# Mutating a minibinder against an Actinoplanes anti-anti-sigma factor

The target was an anti-anti-sigma factor from Actinoplanes.

Target sequence: MSSGDDTSLGVSGTFRLHLQAGDVVPGGPVPLILGGELDRVEADRLLAAITVLVREHPGRPIALDAGRLMFLDSGGVRALLGCQQFAEAAGSRLSIVAAGPIVHQVLEITGLLEIFGSPVEVLPER

Starting binder: SREREELVEAIKRVIRRNKRLREKVEFFEEEEGFSEEDLAEVLRLLVKSPELKKFKEKGFGSQEFLFFILDYLSYYVRRRRRRRR

Modelled complex:
């Protein structure tokens, strides 16, 4: 589903972070699917996506599905915290609803599981 | 900084001296890279290593130590991407 080209054309040629809005179920949280890698380079793209979702769905929590996210470095951790602060200031909240083994481990050791709400579901077969 | 350089050398020693870590790092450098499970295990072993504990307690603080380990591992993830082609 590519209604627009999110790839920044230039030297690198590929985005490290893939973002896709998921289907919004009435009464449910607003899903955002993260894939690839999240680092400082990609932080602005994540914040921009969160900003759009907060504007389009005021007051509704945003559920991050990080099951396809392959890695999260220190810049990525800082990006998540910044996005959470932004969402809370705008009357919303982020949660992380799924993560693979490495991202779950990063969230656990950095203490972010307690900040992002509900227990993160690990998807062992995928 | 000198302290950061010492930590890098300590990480290399821990990897070299731990058979499981050394084999995973050597496999990564010869093959297509770490699985998610392997990366998670390497991260856990480095964070819990007794040899690195002094850097966590001595001057970095636990958050900065963890961030350094994460950033060190990101190098291996990025090298894997370059070899996909």
């Amino acid at each position: 589903m590519s209604s627009g080209d999110d790839t920044s054309l230039g030297v690198s040629g590929t985005f490290r972070l893939h973002l896709q809005a998921g289907d919004v179920v009435p009464g449910g949280p607003v899903p955002l699917i993260l894939g690839g890698e999240l680092d400082r380079v990609e932080a602005d793209r994540l914040l921009a996506a969160i900003t759009v979702l907060v504007r389009e769905h005021p007051g509704r929590p945003i559920a991050l599905d990080a099951g396809r996210l392959m890695f999260l470095d220190s810049g990525g951790v800082r990006a998540l915290l910044g996005c959470q602060q932004f969402a809370e200031a705008a009357g919303s909240r982020l949660s992380i609803v799924a993560a693979g083994p490495i991202v779950h481990q990063v969230l656990e050791i950095t203490g972010l599981l307690e900040i992002f709400g509900s227990p993160v579901e690990v998807l062992p077969e995928r | 900084s000198r302290e950061r350089e010492e930590l890098v050398e300590a990480i290399k020693r821990v990897i070299r001296r731990n058979k499981r870590l050394r084999e995973k790092v050597e496999f990564f450098e010869e093959e297509e890279g770490f699985s998610e499970e392997d990366l998670a295990e390497v991260l856990r072993l480095l964070v819990k290593s007794p040899e690195l504990k002094k850097f966590k307690e001595k001057g970095f603080g636990s958050q900065e130590f963890l961030f350094f380990i994460l950033d060190y591992l990101s190098y291996y993830v990025r090298r894997r991407r370059r070899r996909r082609r």

Every structure and effect described here comes from a computer prediction rather than a measurement.

Variant 1. E36Q/L66A/S74A changed three binder residues: E36 lay against the target's P101 and I102, L66 against its I109, and S74 against its F71. Predicted affinity increased, and this became the baseline. Q36 added contacts with the target's M70 and G100 and a hydrogen bond to the I102 backbone. Both alanines kept the old partners, and A66 also reached the target's T110. The hydrogen bond may have helped, but this variant could not separate the three mutations.

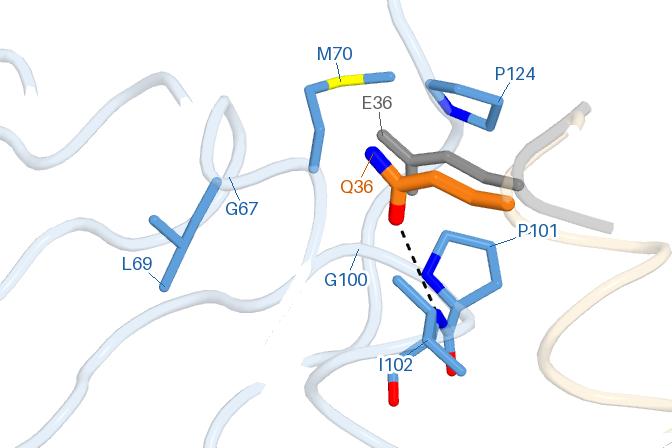
E36Q near the target's M70, G100, P101 and I102, with the old side chain gray, the new one orange and target residues blue. In every panel, a dashed line is a polar contact in that particular model; a bond that most other predictions lack is treated as absent in the text.

Variant 2. F67L replaced a ring on binder helix 5 that rested on the target's S74, V77, R78 and T110. Predicted affinity was essentially unchanged, so the baseline stayed. Leucine kept all those contacts except R78, suggesting that a smaller hydrophobic side chain could do most of the job.

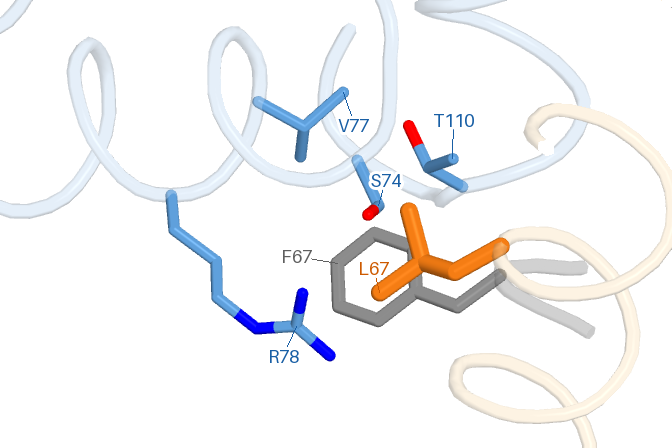
F67L with the target's S74, V77, R78 and T110.

Variant 3. Q36Y/Q63F exchanged two glutamines that hydrogen-bonded to the target's backbone, Q36 at I102 and Q63 at T110. The predicted effect was strongly negative. Y36 hydrogen-bonded to the target's E37 instead and left G100 and P101, while F63 lay against the target's T110 and L112. Both backbone hydrogen bonds were gone, a plausible cost that the new contacts did not repay.

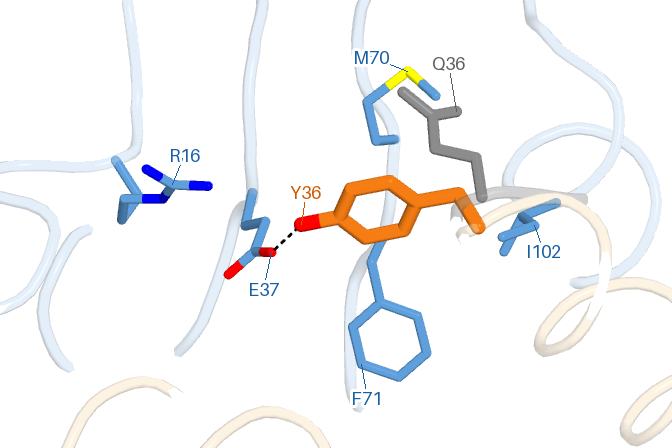
Q36Y among the target's E37, M70, F71 and I102, with the old binder laid onto the new pose.

Variant 4. In A40S/V47M/R78E, the original A40 touched the target's P101, I102 and Q105, and V47 touched its I109. Binder R78 formed salt bridges with the target's D39 and D73, close to its positively charged R16. Predicted affinity decreased. S40 gained hydrogen bonds to Q105 and M47 stayed on I109, but E78 traded both acidic partners for a salt bridge with R16. That charge reversal was a likely culprit, though it was not tested alone.

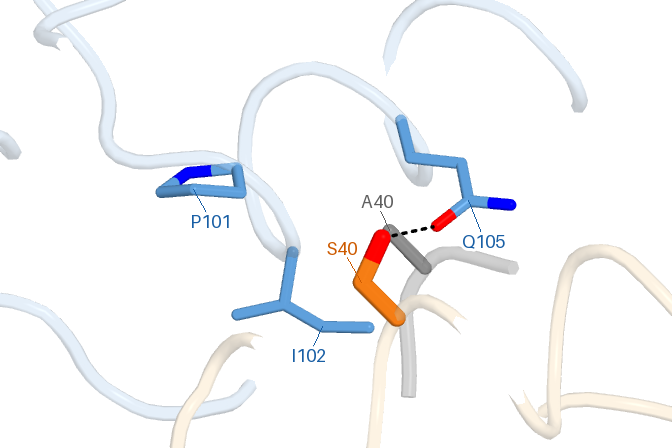
A40S beside the target's P101, I102 and Q105.

Variant 5. E64D shortened a binder side chain that formed a salt bridge with the target's R78. Predicted affinity fell sharply. D64 had no stable partner, the binder shifted, and its Q36 lost the backbone hydrogen bond. Aspartate carries the same charge as glutamate but is one carbon shorter, so reach probably mattered.

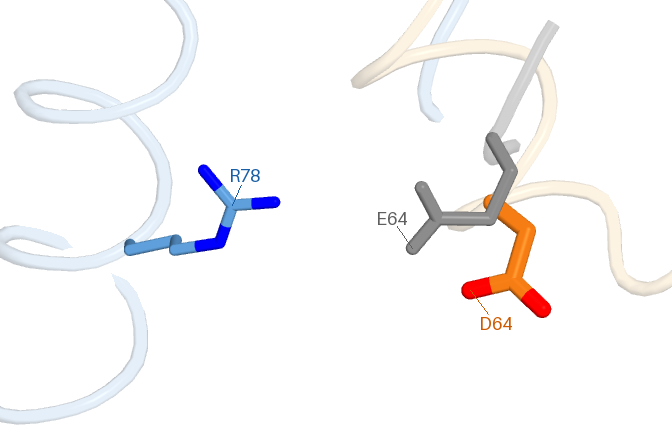
E64D and the target's R78.

Variant 6. A40Q put a longer, polar side chain on helix 3, where alanine sat against the target's P101, I102 and Q105. The result was a large decrease in predicted affinity. Q40 touched only I102, and the binder's nearby Q36 and E37 both lost hold of P101. There seemed to be little room for a long side chain here.

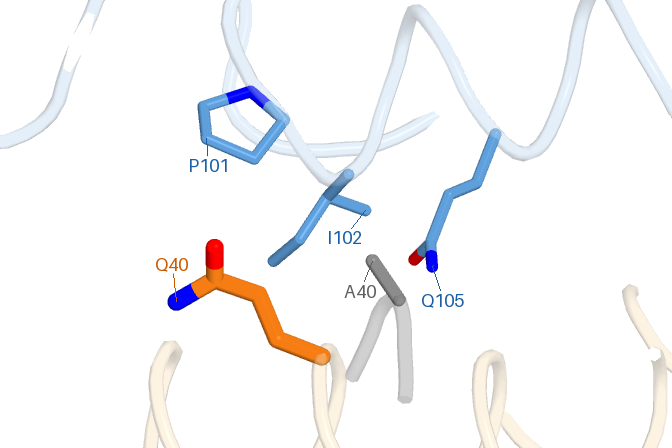
A40Q with the target's P101, I102 and Q105.

Variant 7. L70F enlarged a helix 5 leucine that nestled among the target's F71, L72, D73 and V106. The predicted effect was negative, and large. The ring kept D73 and V106 but otherwise met the target's S74, V77 and T110. The binder moved, carrying its Q36 away from P101 and onto the target's F71 and L72. Phenylalanine was probably too bulky for the original arrangement.

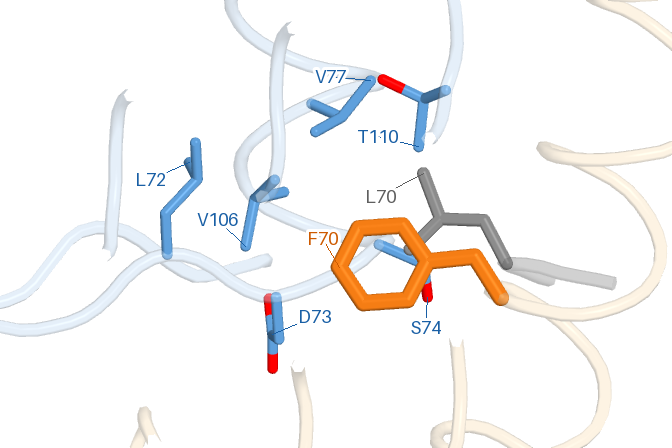
L70F among the target's L72, D73, S74, V77, V106 and T110, with the old binder laid onto the new pose.

Variant 8. L70K/R78N changed that same leucine along with the binder arginine that paired with the target's D39 and D73. Predicted affinity dropped steeply. The model could not place the binder reliably, leaving no contacts to interpret. Putting a charge in a largely hydrophobic site and removing salt bridges could each have contributed.

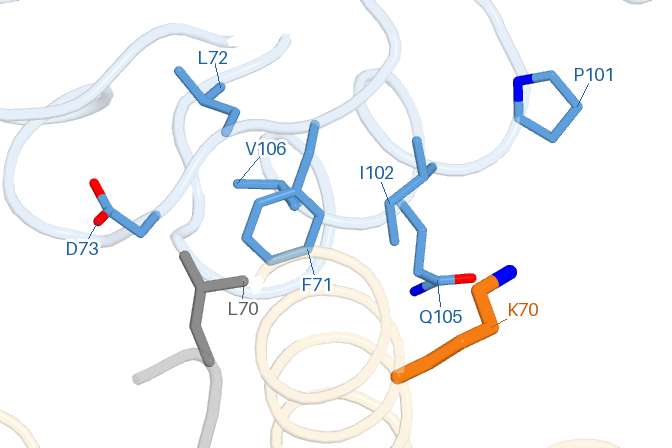
L70K near the target's F71, L72, D73 and V106, with the variant laid onto the earlier design's pose.

Variant 9. Q36E restored the starting residue where glutamine touched the target's M70, G100, P101 and I102 and hydrogen-bonded to the backbone. Predicted affinity decreased. Glutamate kept only the packing against P101 and I102. This isolated one mutation from variant 1 and suggested that the neutral amide, which can donate a hydrogen bond, suited the site better than an acid.

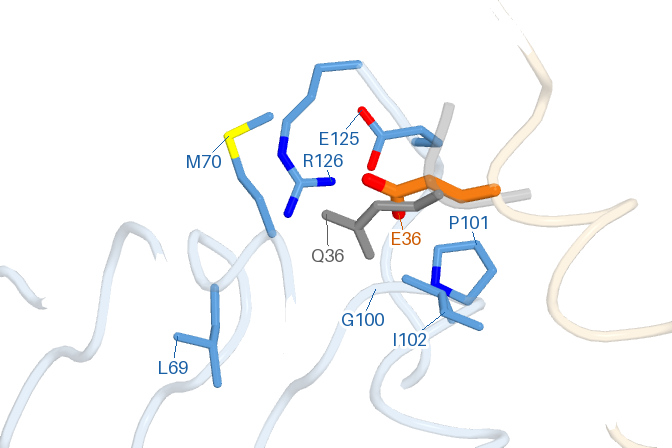
Q36E beside the target's M70, G100, P101 and I102.

Variant 10. L39Q made a helix 3 residue polar where it leaned on the target's I102. The predicted effect was positive, and the mutation joined the baseline. Q39 still touched I102. Farther off, binder R78 gained a salt bridge with the target's E37 and contact with its F71, while binder Q63 lost its hydrogen bond. A small resettling of the interface may have helped, since the local contacts did not explain the gain.

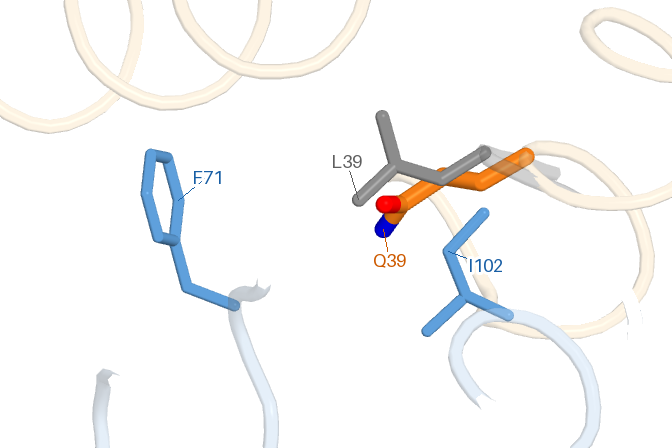
L39Q with the target's F71 and I102.

Variant 11. R82Y removed a positive charge near the binder's C-terminus that sat close to the target's R16. Predicted affinity held about level, and the mutation was not kept. Y82 found no lasting partner, and any repulsion it relieved was apparently minor.

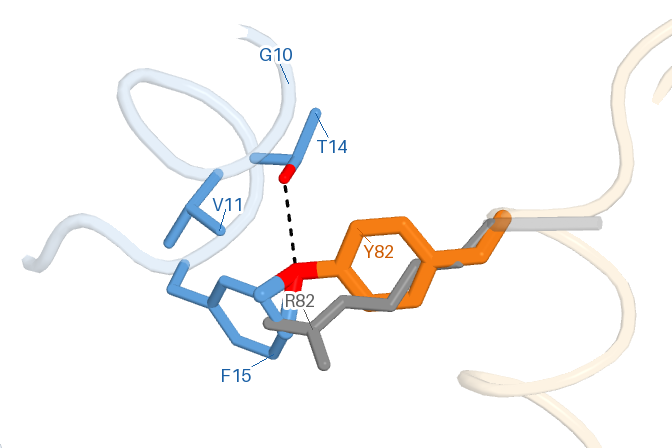
R82Y with the target's G10, V11, T14 and F15, and the old binder laid onto the new pose.

Variant 12. F67Y/R78Y placed two tyrosines on helix 5. F67 had covered the target's S74, V77, R78 and T110, while binder R78 had paired with the target's E37 and D39 and touched its F71. Predicted affinity decreased greatly. Y67 lost T110, and Y78 kept only F71. The missing salt bridges were a plausible cause, but the added hydroxyl at position 67 may have cost something too.

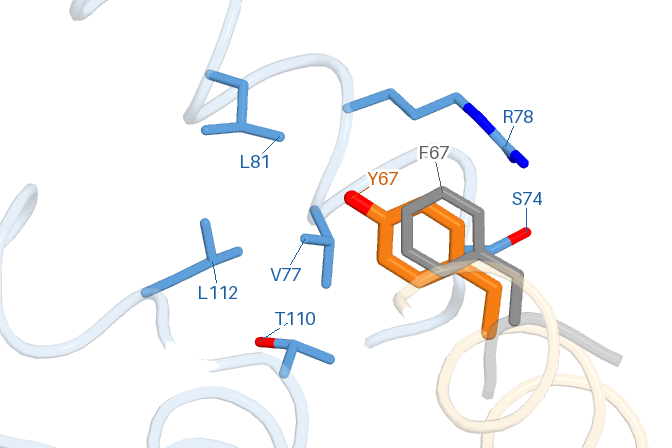
F67Y with the target's S74, V77, R78 and T110.

Variant 13. E30R/L70I reversed a helix 2 charge that had no regular target contact and reshaped the leucine lying on the target's D73 and V106. Predicted affinity rose, making this the new baseline. R30 remained off the interface, and I70 kept the same partners. Elsewhere, binder L43 regained the target's I102 and binder R44 hydrogen-bonded to its Q105. Isoleucine may have seated the helices better without adding bulk, although a contribution from R30 could not be excluded.

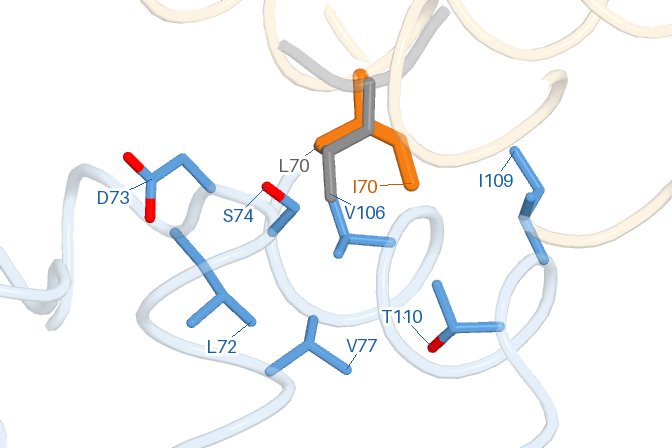
L70I among the target's L72, D73, V77, V106 and I109.

Variant 14. N18H/F55K/Q63F altered a loop residue, a helix 4 residue and a helix 5 residue, none in steady contact with the target in this baseline. The predicted effect was heavily negative. No dependable binding arrangement emerged, and contacts offered no explanation. Swapping hydrophobic F55 for lysine might have disturbed the binder's own fold, and Q63F had also been part of variant 3.

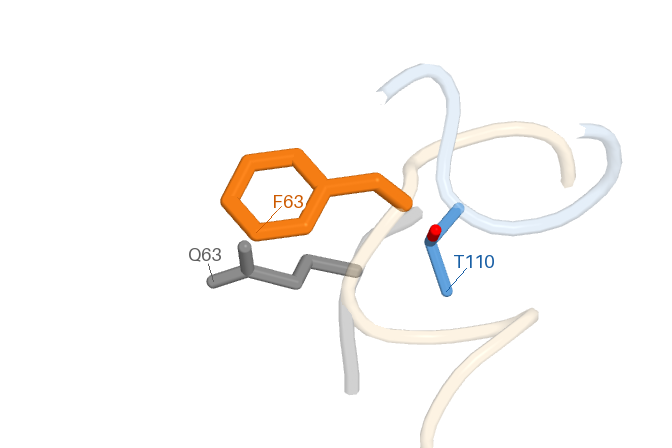
Q63F and the target's T110.

Variant 15. A40L/L43I/D71S touched both contact helices. A40 met the target's P101 and Q105, L43 spanned its I102, Q105, V106 and I109, and D71 hydrogen-bonded to its S74 and the backbone there. Predicted affinity plunged, and the binder's position became uncertain. Crowding at position 40 would fit variant 6, but reshaping L43 or disrupting the D71 hydrogen bonds could also have been responsible.

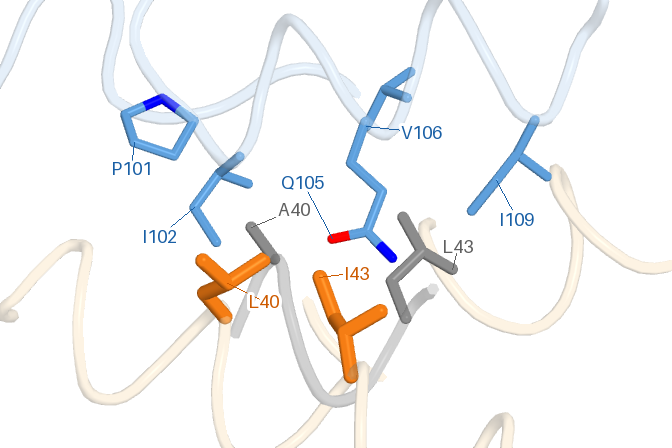
L43I and A40L with the target's P101, I102, Q105, V106 and I109.

Variant 16. R44I/R78N/R82K replaced three binder arginines. R44 hydrogen-bonded to the target's Q105, R78 formed salt bridges with its E37 and D39, and R82 lay near its R16. Predicted affinity went down. I44 still touched Q105 and N78 still touched the target's F71, but the hydrogen bond and salt bridges vanished, and K82 had no steady partner. Those polar losses probably mattered most, since position 82 had tolerated tyrosine.

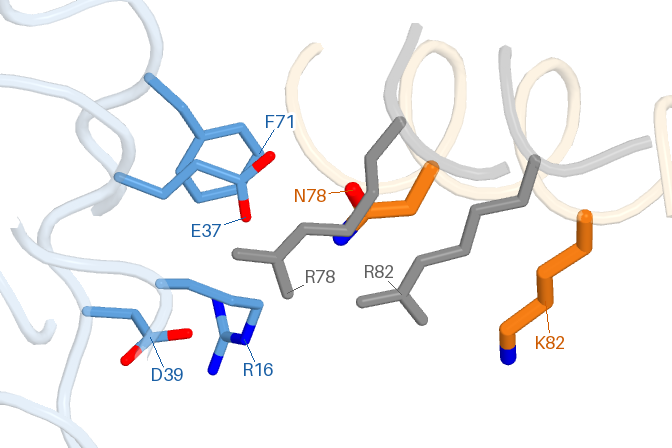
R78N and R82K with the target's R16, E37, D39 and F71.

Variant 17. Q63F/Y72F changed two helix 5 residues that had no persistent target contacts. A large decrease in predicted affinity followed. The model again could not settle on a placement, so contacts gave no reason. All three variants containing Q63F fared much worse, which cast suspicion on it, though it always came with other mutations.

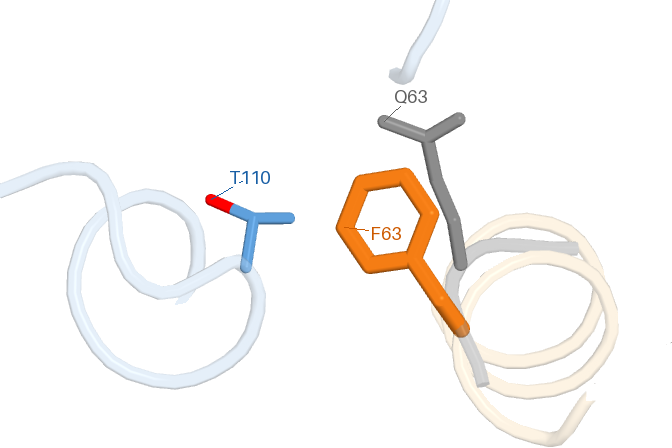
Q63F shown with the target's T110.

The best design was variant 13, carrying E30R/E36Q/L39Q/L66A/L70I/S74A. Its predicted affinity was far above that of the starting binder, and its interface was modelled with confidence.

Final binder: SREREELVEAIKRVIRRNKRLREKVEFFEREEGFSQEDQAEVLRLLVKSPELKKFKEKGFGSQEFAFFIIDYLAYYVRRRRRRRR

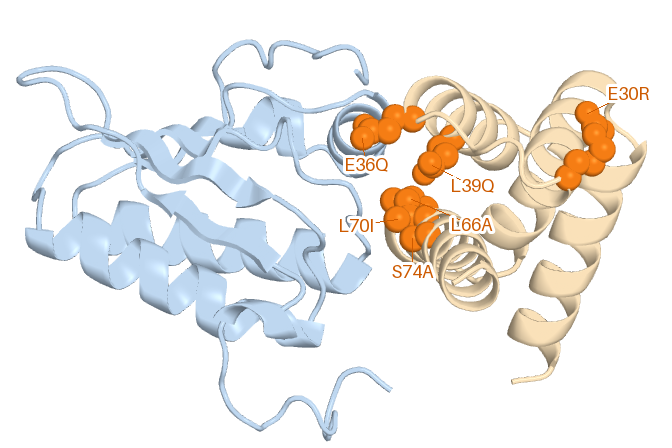
The whole final complex, with the target pale blue, the binder pale orange and side chains that differ from the start as orange spheres.

The predictions favored a binder that laid helix 3 along the target's P101, I102, Q105, V106 and I109. On the binder, that meant glutamine over glutamate at 36, glutamine over leucine at 39, and a small residue at 40. L43 and V47 supplied hydrophobic packing, and R44 hydrogen-bonded to Q105.

On binder helix 5, the predictions favored phenylalanine or leucine at 67 against the target's V77 and T110, and a medium aliphatic side chain at 70 against its V106, with isoleucine in the best design. Binder A74 and Y75 covered the target's F71, while D71 and Y75 hydrogen-bonded to its S74 and D73, respectively. Glutamate at 64 and arginine at 78 suited the target's charged surface, with the arginine reaching the target's E37 and D39.

The clearest changes to avoid were a long side chain such as glutamine at 40, phenylalanine at 70, and aspartate at 64. Phenylalanine at 63 and any replacement of binder R78 also went with lower predicted affinity every time, although neither was tested alone.